Notebook: nanobody designs against a DUF4189 domain-containing protein

Target, a DUF4189 domain-containing protein from Stenotrophomonas (possibly one domain of it): MPPRQTGRWHSRYGAIAQSKSTALAGASAGRESAEEALAEALEKCSAEGAKDCEALLTYSNQCAAWVVPKVEGPGYRWGVAAGKTIRQAKKNAEGRCKDPKGGKCEVFYSACSEPFFEKF
Binder, the starting nanobody: QVQLVESGGGLVQPGGSLRLSCAASGSTFSYKLRGWYRQAPGKQRELVAHIASGGTPIYADSVKGRFTISRDNAKNTVYLQMNSLKPEDTAVYYCNERPPFKASDSGSTSSRYESWGQGTQVTVSS

Predicted starting complex, target first:
């Protein structure tokens, strides 16, 4: 017979949304479903009047980071990524970020949505 | 520490115009919103307008078509042109600078990057 459970893991979800036209953004972490996480990120993104909020990232049981260049200019890119740890998420996001003057990108947002253990 | 200094407030008659300025020291516009909020006596502070670098301005419905926000990145200054002023526009107007980001919880973007000016009074009265 399998061992008796003494608890169970619950997945946790997060999301990041952005309006390209206004640059407004929103995020959620630690939510109980992917749908809830996305809905909340979109709500936060649109709370001040943005009409074109869209998902940039949804993730579960991981961490996320969003890094930005210090200056805007031709060829710049923001980096958004998930990773198993906050350090890995930041590293993954930094790899996608491009500063037009070759400078370092800065962490704009990071969060973790780690699973929750419910003890019986 | 970012310092925001508002100017341009005053007393005007209904239908008049004012231009508010918000000069900043020690900050960049690259990824932050600069904007205006207002607070009338006994009311909550409300958004008037804000703009990110290179982004489309956002206006409160009550001021659309009458107010225009603009920015001069060389002077690190944001302007609010207020036309067709009404008594309902009477308030203290605050300049604000913040990340364009709202998070619901434990994320690590810091409200410590948010700055407020001291406020400038706008009074619209006959």
């Amino acid at each position: 017979m399998p061992p008796r459970q003494t608890g169970r893991w619950h997945s946790r979800y997060g999301a990041i949304a952005q309006s390209k036209s206004t640059a407004l953004a929103g995020a959620s972490a630690g939510r109980e479903s992917a749908e809830e996480a996305l809905a909340e990120a979109l709500e936060k993104c649109s709370a001040e009047g943005a009409k074109d909020c869209e998902a940039l990232l949804t993730y579960s049981n991981q961490c996320a980071a969003w890094v930005v260049p210090k200056v805007e200019g031709p060829g710049y890119r923001w980096g958004v990524a998930a990773g198993k740890t906050i350090r890995q998420a930041k590293k993954n996001a930094e790899g996608r970020c491009k500063d037009p003057k070759g400078g370092k990108c800065e962490v704009f947002y990071s969060a973790c949505s780690e699973p929750f253990f419910e003890k019986f | 520490q970012v310092q925001l200094v508002e100017s341009g407030g005053g007393l005007v008659q209904p239908g008049g115009s004012l231009r508010l300025s918000c000069a900043a020291s020690g900050s960049t516009f690259s990824y932050k919103l600069r904007g205006w909020y207002r607070q009338a006596p006994g009311k909550q502070r409300e958004l008037v307008a804000h703009i990110a670098s290179g982004g489309t301005p956002i206006y409160a419905d009550s001021v659309k078509g009458r107010f225009t926000i603009s920015r001069d990145n060389a002077k690190n200054t944001v302007y609010l042109q207020m036309n067709s002023l009404k008594p309902e526009d009477t308030a203290v107007y605050y300049c604000n600078e913040r990340p364009p980001f709202k998070a619901s919880d434990s994320g690590s973007t810091s409200s410590r990057y948010e700055s407020w000016g001291q406020g400038t009074q706008v009074t619209v009265s006959s």

Residues are numbered sequentially along each chain. The site on the target combines strands (Ala23 to Ala27, Trp66, Val68, Glu106 to Ala111), one face of a helix (Glu40, Lys44, Ala47) and nearby loops that include Thr22, Glu48, Pro69 to Glu72, Tyr76 and Trp78. It is largely apolar and aromatic, with acidic residues around it.

In the starting design, the binder's CDR3 does most of the work. Its Phe101 lies against the target's Ala25, Ala27, Trp66, Phe108 and Tyr109, its Arg98 forms a salt bridge with Glu48, and the backbones of Pro100 and Lys102 hydrogen-bond to the target's strand. CDR1 brings Tyr31 to Val68 and Phe108, while CDR2 reaches Ser21, Thr22 and Glu72.

Every structure and every effect below is computed, not measured. Each design is compared with the working design, the best one so far.

1. The first design carries one CDR2 mutation, Ser53 to Tyr. It draws level with the working design in silico, which stays as it was. Ser53 hydrogen-bonds to the target's Glu72; Tyr53 instead rests against Glu72 and Tyr76. A plausible reading is that the aromatic contact gained roughly offsets the polar one lost.

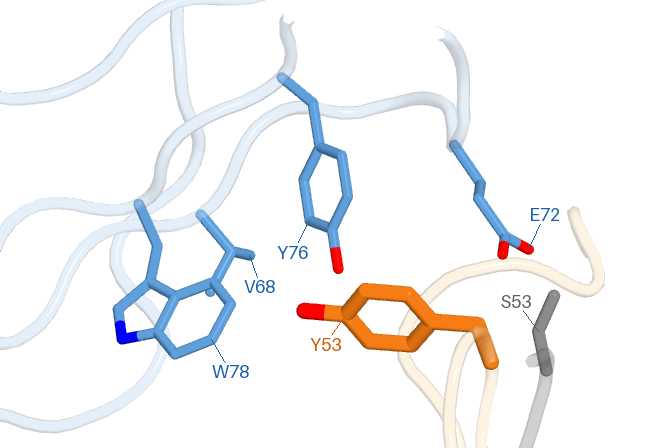
Close-up of Ser53 to Tyr, with the old side chain gray, the new one orange, and the target's Val68, Glu72, Tyr76 and Trp78 blue. The close-ups each come from a single predicted structure, whose polar contacts are dashed; the description keeps to bonds found in a majority of the models.

2. This design combines Leu33 to Lys in CDR1 with Pro99 to Met and Phe101 to Lys in CDR3. It is predicted to bind far worse, and the working design is kept. Leu33 only grazes the target's Thr22 and Leu24, but Pro99 sits on Phe108 and Phe101 covers a broad apolar patch. The model finds no reliable placement for the mutant. Two lysine charges facing an apolar surface are a likely cause, though the three mutations cannot be separated.

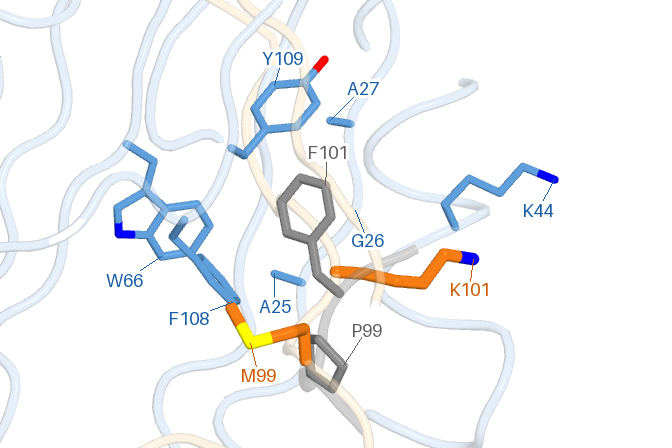
Close-up of Phe101 to Lys and Pro99 to Met, laid onto the earlier design's pose, with the target's Ala25, Gly26, Ala27, Lys44, Trp66, Phe108 and Tyr109.

3. Here Lys102 in CDR3 becomes Trp. Predicted affinity neither rises nor falls appreciably, and the working design does not change. Lys102 makes backbone hydrogen bonds with the target's Ala25 and Ala27 and lies along Glu48; Trp102 holds no lasting contact. The binder's Tyr37 also loses its hydrogen bond to Glu48, while its Phe29 gains Lys70 and Glu106. Those gains may compensate, but the contacts do not settle it.

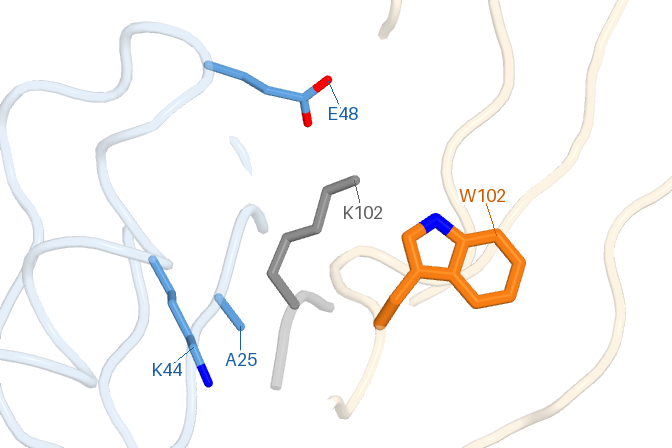
Close-up of Lys102 to Trp, with the target's Ala25, Lys44 and Glu48.

4. Three mutations come together: His50 to Trp in CDR2, and Arg98 to Ile and Phe101 to Gly in CDR3. The design comes out far behind in the prediction and is set aside. In the working design His50 touches the target's Leu24 and Glu48, Arg98 pairs with Glu48, and Phe101 fills the apolar patch. None of this can be traced in the mutant, whose pose is unreliable. Losing both a charge pair and a large aromatic side chain probably hurts, but no single mutation can be blamed.

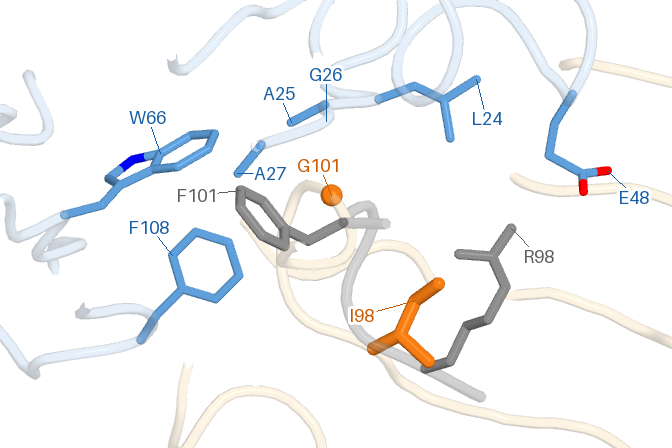
Close-up of Phe101 to Gly and Arg98 to Ile, with the target's Leu24, Ala25, Gly26, Ala27, Glu48, Trp66 and Phe108.

5. A single CDR3 mutation, Phe101 to Val, is tested. It strongly outperforms its parent in silico and becomes the working design. Val101 keeps the target's Ala25, Trp66 and Tyr109 but gives up Ala27 and Phe108, so its own contacts do not explain the gain. Elsewhere, the binder's Tyr31 leaves Val68 and picks up Val71, Glu72 and Tyr76, which may contribute.

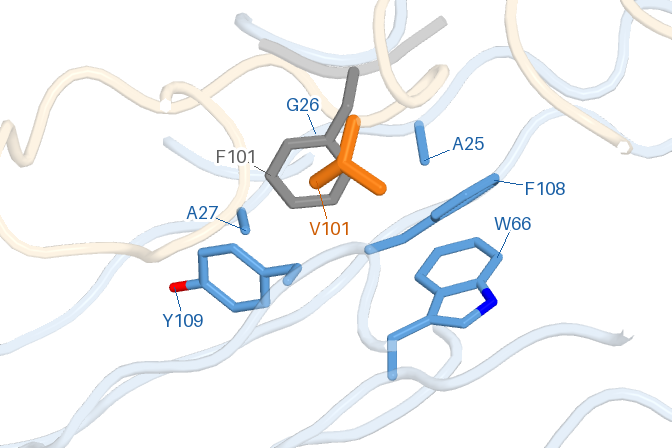
Close-up of Phe101 to Val, with the target's Ala25, Gly26, Ala27, Trp66, Phe108 and Tyr109.

6. Ser104 in CDR3 is changed to Leu. Predicted affinity falls, and the working design is retained. Ser104 hydrogen-bonds to the target's Glu40, whereas Leu104 lies against Lys44. The binder's Lys102 also loses Ala47. The likely cost is that leucine's apolar side chain cannot replace the hydrogen bond to an acidic residue.

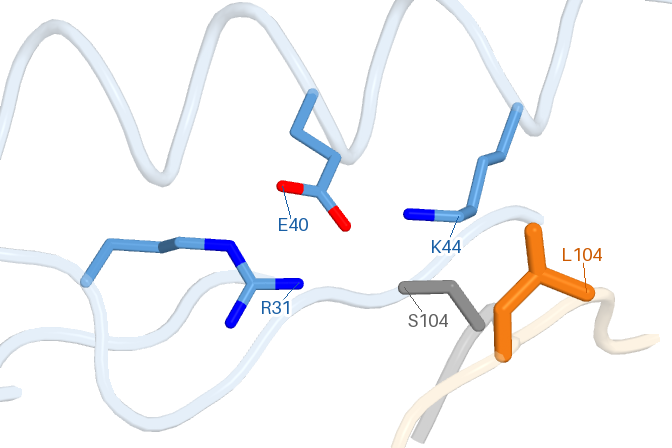
Close-up of Ser104 to Leu, with the target's Arg31, Glu40 and Lys44.

7. Tyr31 in CDR1 becomes Phe. The design is predicted to bind better and is carried forward. Both side chains nestle among the target's Pro69, Val71, Glu72 and Tyr76; Tyr31 also meets Phe108, and Phe31 meets Trp78 instead. The binder's Thr109 gains a side-chain hydrogen bond to the backbone of Phe108. Since Tyr31 shows no hydrogen bond of its own, shedding its hydroxyl in this aromatic setting may well be favorable.

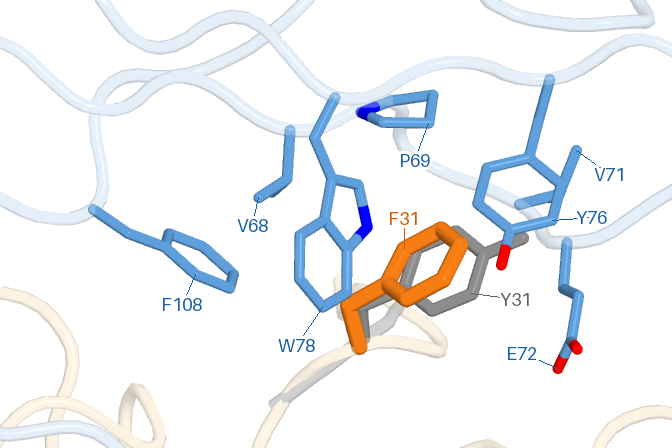
Close-up of Tyr31 to Phe, with the target's Val68, Pro69, Val71, Glu72, Tyr76, Trp78 and Phe108.

8. Lys102 to Trp is tried again, now in the new background. This time it underperforms in silico, and the working design stands. Trp102 keeps the backbone hydrogen bonds with the target's Ala25 and Ala27 and still touches Lys44, but exchanges Ala47 for Glu48. The binder's Ser104 even gains a hydrogen bond to Lys44. The contacts hardly differ, so they leave the drop unexplained.

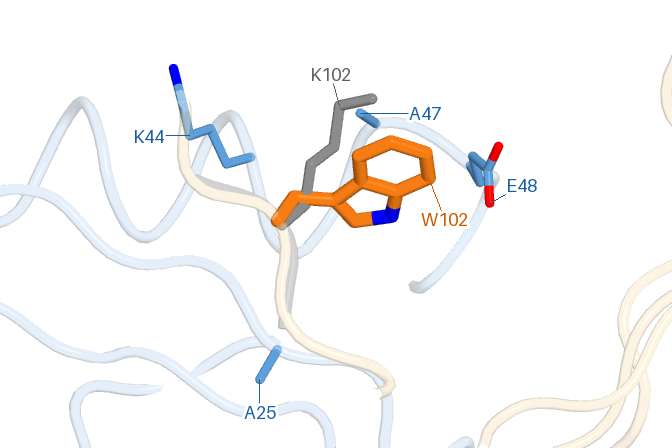
Close-up of Lys102 to Trp, with the target's Ala25, Lys44, Ala47 and Glu48.

9. Pro100, in the middle of CDR3's contact with the strand, is replaced by Asp. The design is predicted to bind much more weakly and is dropped. Pro100 makes a backbone hydrogen bond with the target's Ala25 and covers Phe108; with Asp100 the model no longer gives a trustworthy pose. One likely factor is the loss of proline's rigid ring, which restrains the loop.

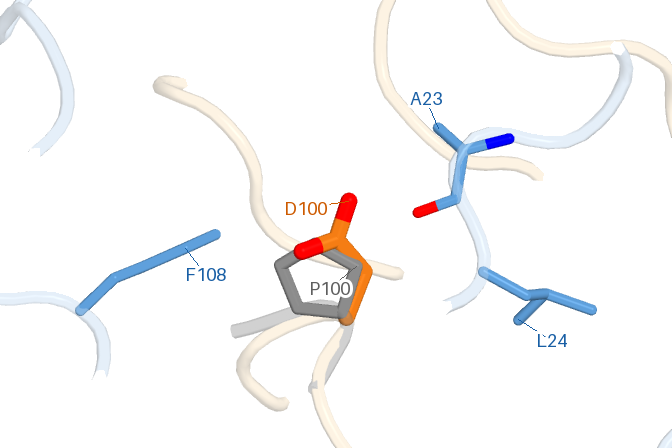
Close-up of Pro100 to Asp, with the target's Ala23, Leu24 and Phe108.

10. Val101 in CDR3 is enlarged to Tyr. The two designs are predicted to bind about equally well, so Val101 stays. Tyr101 keeps the target's Ala25 and Tyr109, swaps Trp66 for Phe108, and adds a side-chain hydrogen bond to the backbone of Phe108. The binder's Lys102 gains a salt bridge with Glu48, while its Lys32 leaves Phe108. These extra contacts bring no predicted benefit, for reasons the contacts do not show.

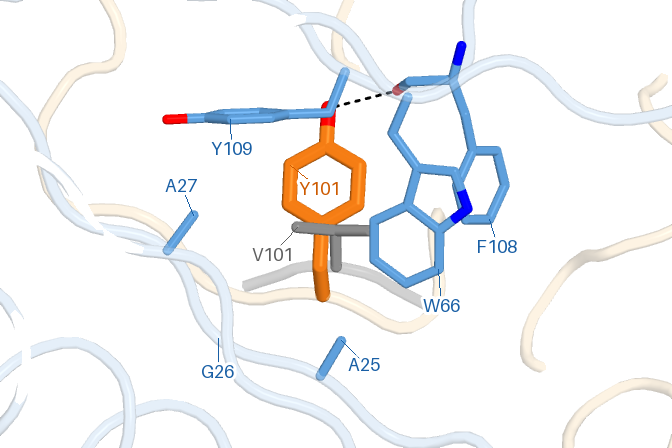
Close-up of Val101 to Tyr, with the target's Ala25, Gly26, Ala27, Trp66, Phe108 and Tyr109.

11. Phe29 in CDR1 becomes Thr. The prediction shows no real difference, and the working design is unchanged. Phe29 spreads over the target's Pro69, Lys70, Glu106 and Phe108. Thr29 keeps Lys70 and Phe108 and hydrogen-bonds through its side chain to the backbone of Pro69 and Lys70. The binder's Phe31 gains Phe108, but its Thr109 loses a hydrogen bond there. New polar contacts may make up for the lost aromatic surface.

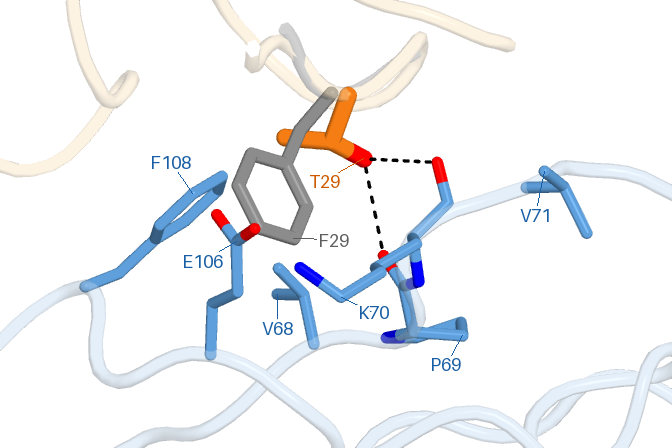
Close-up of Phe29 to Thr, with the target's Val68, Pro69, Lys70, Val71, Glu106 and Phe108.

12. Arg98 in CDR3 is mutated to Asn. Predicted affinity falls sharply, and Arg98 is kept. Its salt bridge with the target's Glu48 disappears, and Asn98 finds no stable partner. The binder's His50 now hydrogen-bonds to Glu48, and its Ser30 to the backbone of Glu72, yet neither rescues the design. The simplest inference is that neutral asparagine cannot replace arginine's positive charge opposite Glu48.

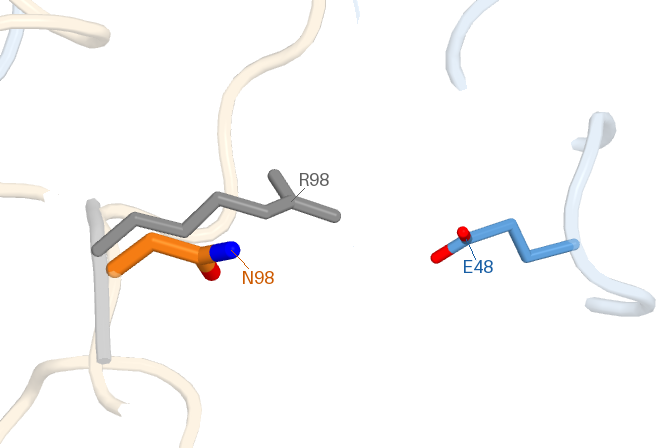
Close-up of Arg98 to Asn, with the target's Glu48.

13. Phe29 is revisited, this time as Ser. Once more the design neither outperforms nor underperforms in silico, and the working design remains. Ser29 only skims the target's Pro69, Lys70, Glu106 and Phe108, where Phe29 rests firmly. As with Thr29, the binder's Phe31 reaches Phe108 while its Thr109 loses its hydrogen bond there. The added Phe31 contact may cushion the loss.

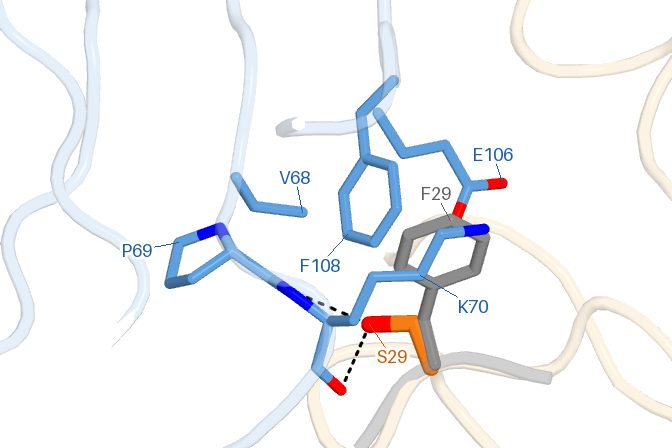
Close-up of Phe29 to Ser, with the target's Val68, Pro69, Lys70, Glu106 and Phe108.

14. Three CDR3 mutations are made at once: Val101 to Phe, Ser110 to Ile and Ser111 to Arg. The design comes out ahead in the prediction and becomes the working design. Phe101 regains the target's Ala27 and Phe108 while keeping Ala25, Trp66 and Tyr109. Ile110 settles on Phe108, which Ser110 hardly reached. Arg111, where serine had no steady contact, forms a salt bridge with Glu106 and a backbone hydrogen bond with Phe108. Added apolar contact and a new charge pair plausibly help together, but their shares are unknown.

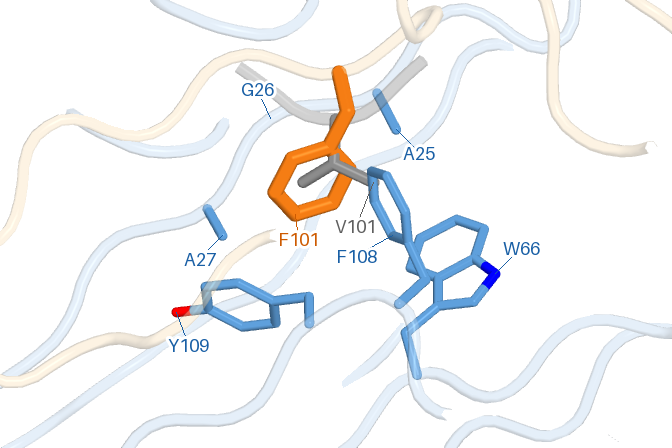
Close-up of Val101 to Phe, with the target's Ala25, Gly26, Ala27, Trp66, Phe108 and Tyr109.

15. This design joins Ile58 to Ser in CDR2 with Pro99 to Gly and Arg111 to Lys in CDR3. It is predicted to bind far worse, and the working design is kept. Ser58 retains the target's Thr22 but loses Leu24 and Gly49, Gly99 drops Phe108, and Lys111 preserves the salt bridge with Glu106. The whole pose also shifts. Lost apolar contact at 58 and 99 is a reasonable suspect, though the mutations are not isolated.

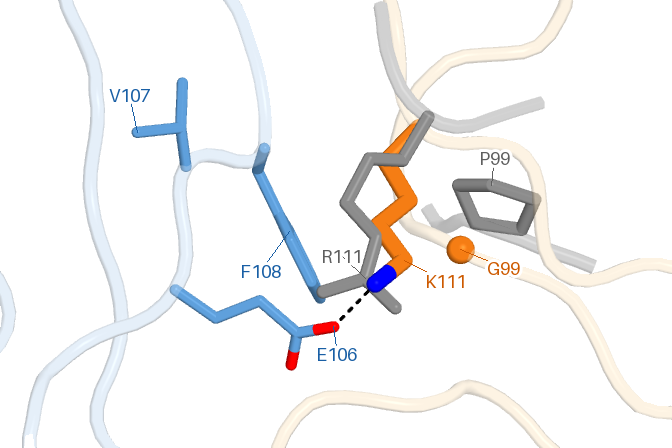
Close-up of Arg111 to Lys and Pro99 to Gly, with the target's Glu106, Val107 and Phe108.

16. Gly54 in CDR2 is changed to Arg. Despite the much larger side chain, the design only matches its parent in silico, and Gly54 stays. Glycine scarcely meets the target here. Arg54 hydrogen-bonds to both the side chain and the backbone of Tyr76 and lies against Tyr76 and Trp78. Why these contacts yield no predicted gain is unclear; holding a flexible arginine in place may cancel their value.

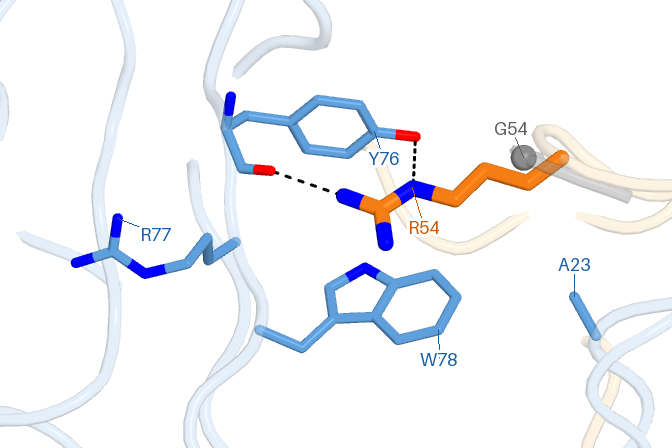
Close-up of Gly54 to Arg, with the target's Ala23, Tyr76, Arg77 and Trp78.

17. Pro100 is mutated again, to Ile. The design falls far behind in the prediction and is not carried forward. Ile100 keeps the backbone hydrogen bond with the target's Ala25 and trades Leu24 for Ala23 and Phe108, so its local contacts look sound. Around it, the binder's Phe29 loses Phe108 and its Phe31 loses Trp66. As with Asp100, the missing proline ring is the likeliest common factor.

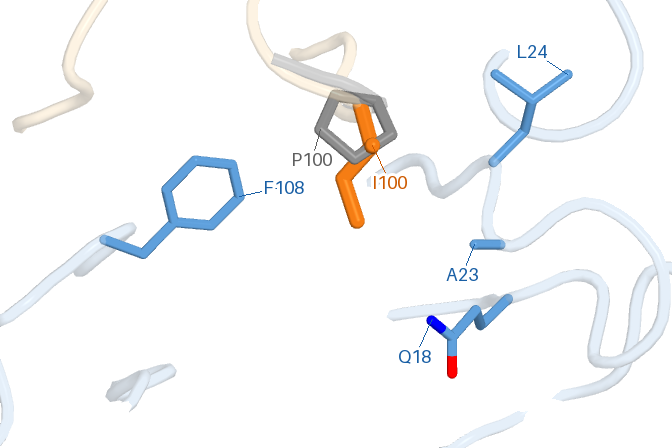
Close-up of Pro100 to Ile, with the target's Gln18, Ala23, Leu24 and Phe108.

18. Gly55 in CDR2 becomes Asn. The design is predicted to bind much more weakly, and the working design is left alone. Asn55 gains side-chain hydrogen bonds to the backbone of the target's Lys20 and Ser21, where glycine makes only light contact. Yet the binder's Phe31 loses Trp66 and Phe108, and its His50 loses the backbone of Glu48. Glycine's small size and flexibility may matter more here than extra polar contacts.

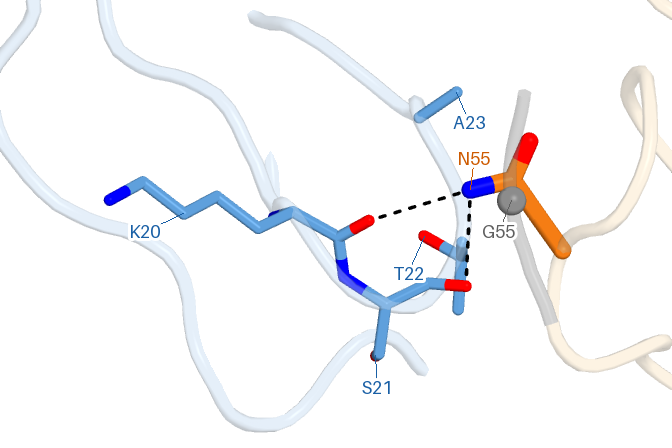
Close-up of Gly55 to Asn, with the target's Lys20, Ser21, Thr22 and Ala23.

The best design overall is design 14, which is predicted to bind far better than the starting nanobody. It differs from the start at three positions, Phe31, Ile110 and Arg111, since residue 101 has returned to Phe.

Final nanobody: QVQLVESGGGLVQPGGSLRLSCAASGSTFSFKLRGWYRQAPGKQRELVAHIASGGTPIYADSVKGRFTISRDNAKNTVYLQMNSLKPEDTAVYYCNERPPFKASDSGSTIRRYESWGQGTQVTVSS

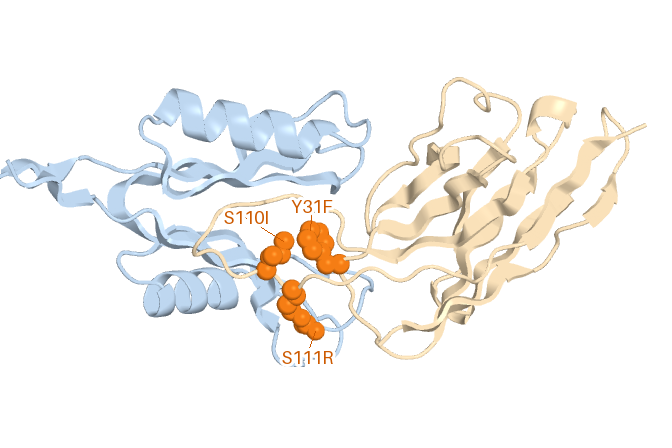
The whole final complex, with the target pale blue, the binder pale orange, and the side chains that differ from the start shown as orange spheres.

What this target wants from a binder, as far as the predictions go, is an apolar, aromatic center held by well-placed charges. Arg98 is the clearest charged position: it faces the target's Glu48, and losing it alone is costly. Arg111 opposite Glu106 looks promising, but its benefit is shared with Ile110 and Phe101.

At position 31, the predictions favor Phe over Tyr amid the target's aromatic residues. Position 101 suits an apolar or aromatic side chain, but the best choice depends on its surroundings: Val beats Phe early on, Tyr equals Val, and Phe returns in a winning combination. Lys and Gly at 101 appear only in combinations that fail badly.

Pro100 and Gly55 are best left alone, because both replacements tried at 100 and the one at 55 cost a great deal, even where new contacts form. Ser104 is favored over Leu near Glu40, and Lys102 over Trp, which is level in one background and worse in another. Pro99 and Ile58 probably deserve caution, though they were changed only alongside other residues.

Positions 29, 53 and 54 tolerate the changes tried without predicted gain. The broader lesson is to avoid judging a mutation by its new contacts alone: here, keeping the loops' shape and the central charge pair appears to count for more.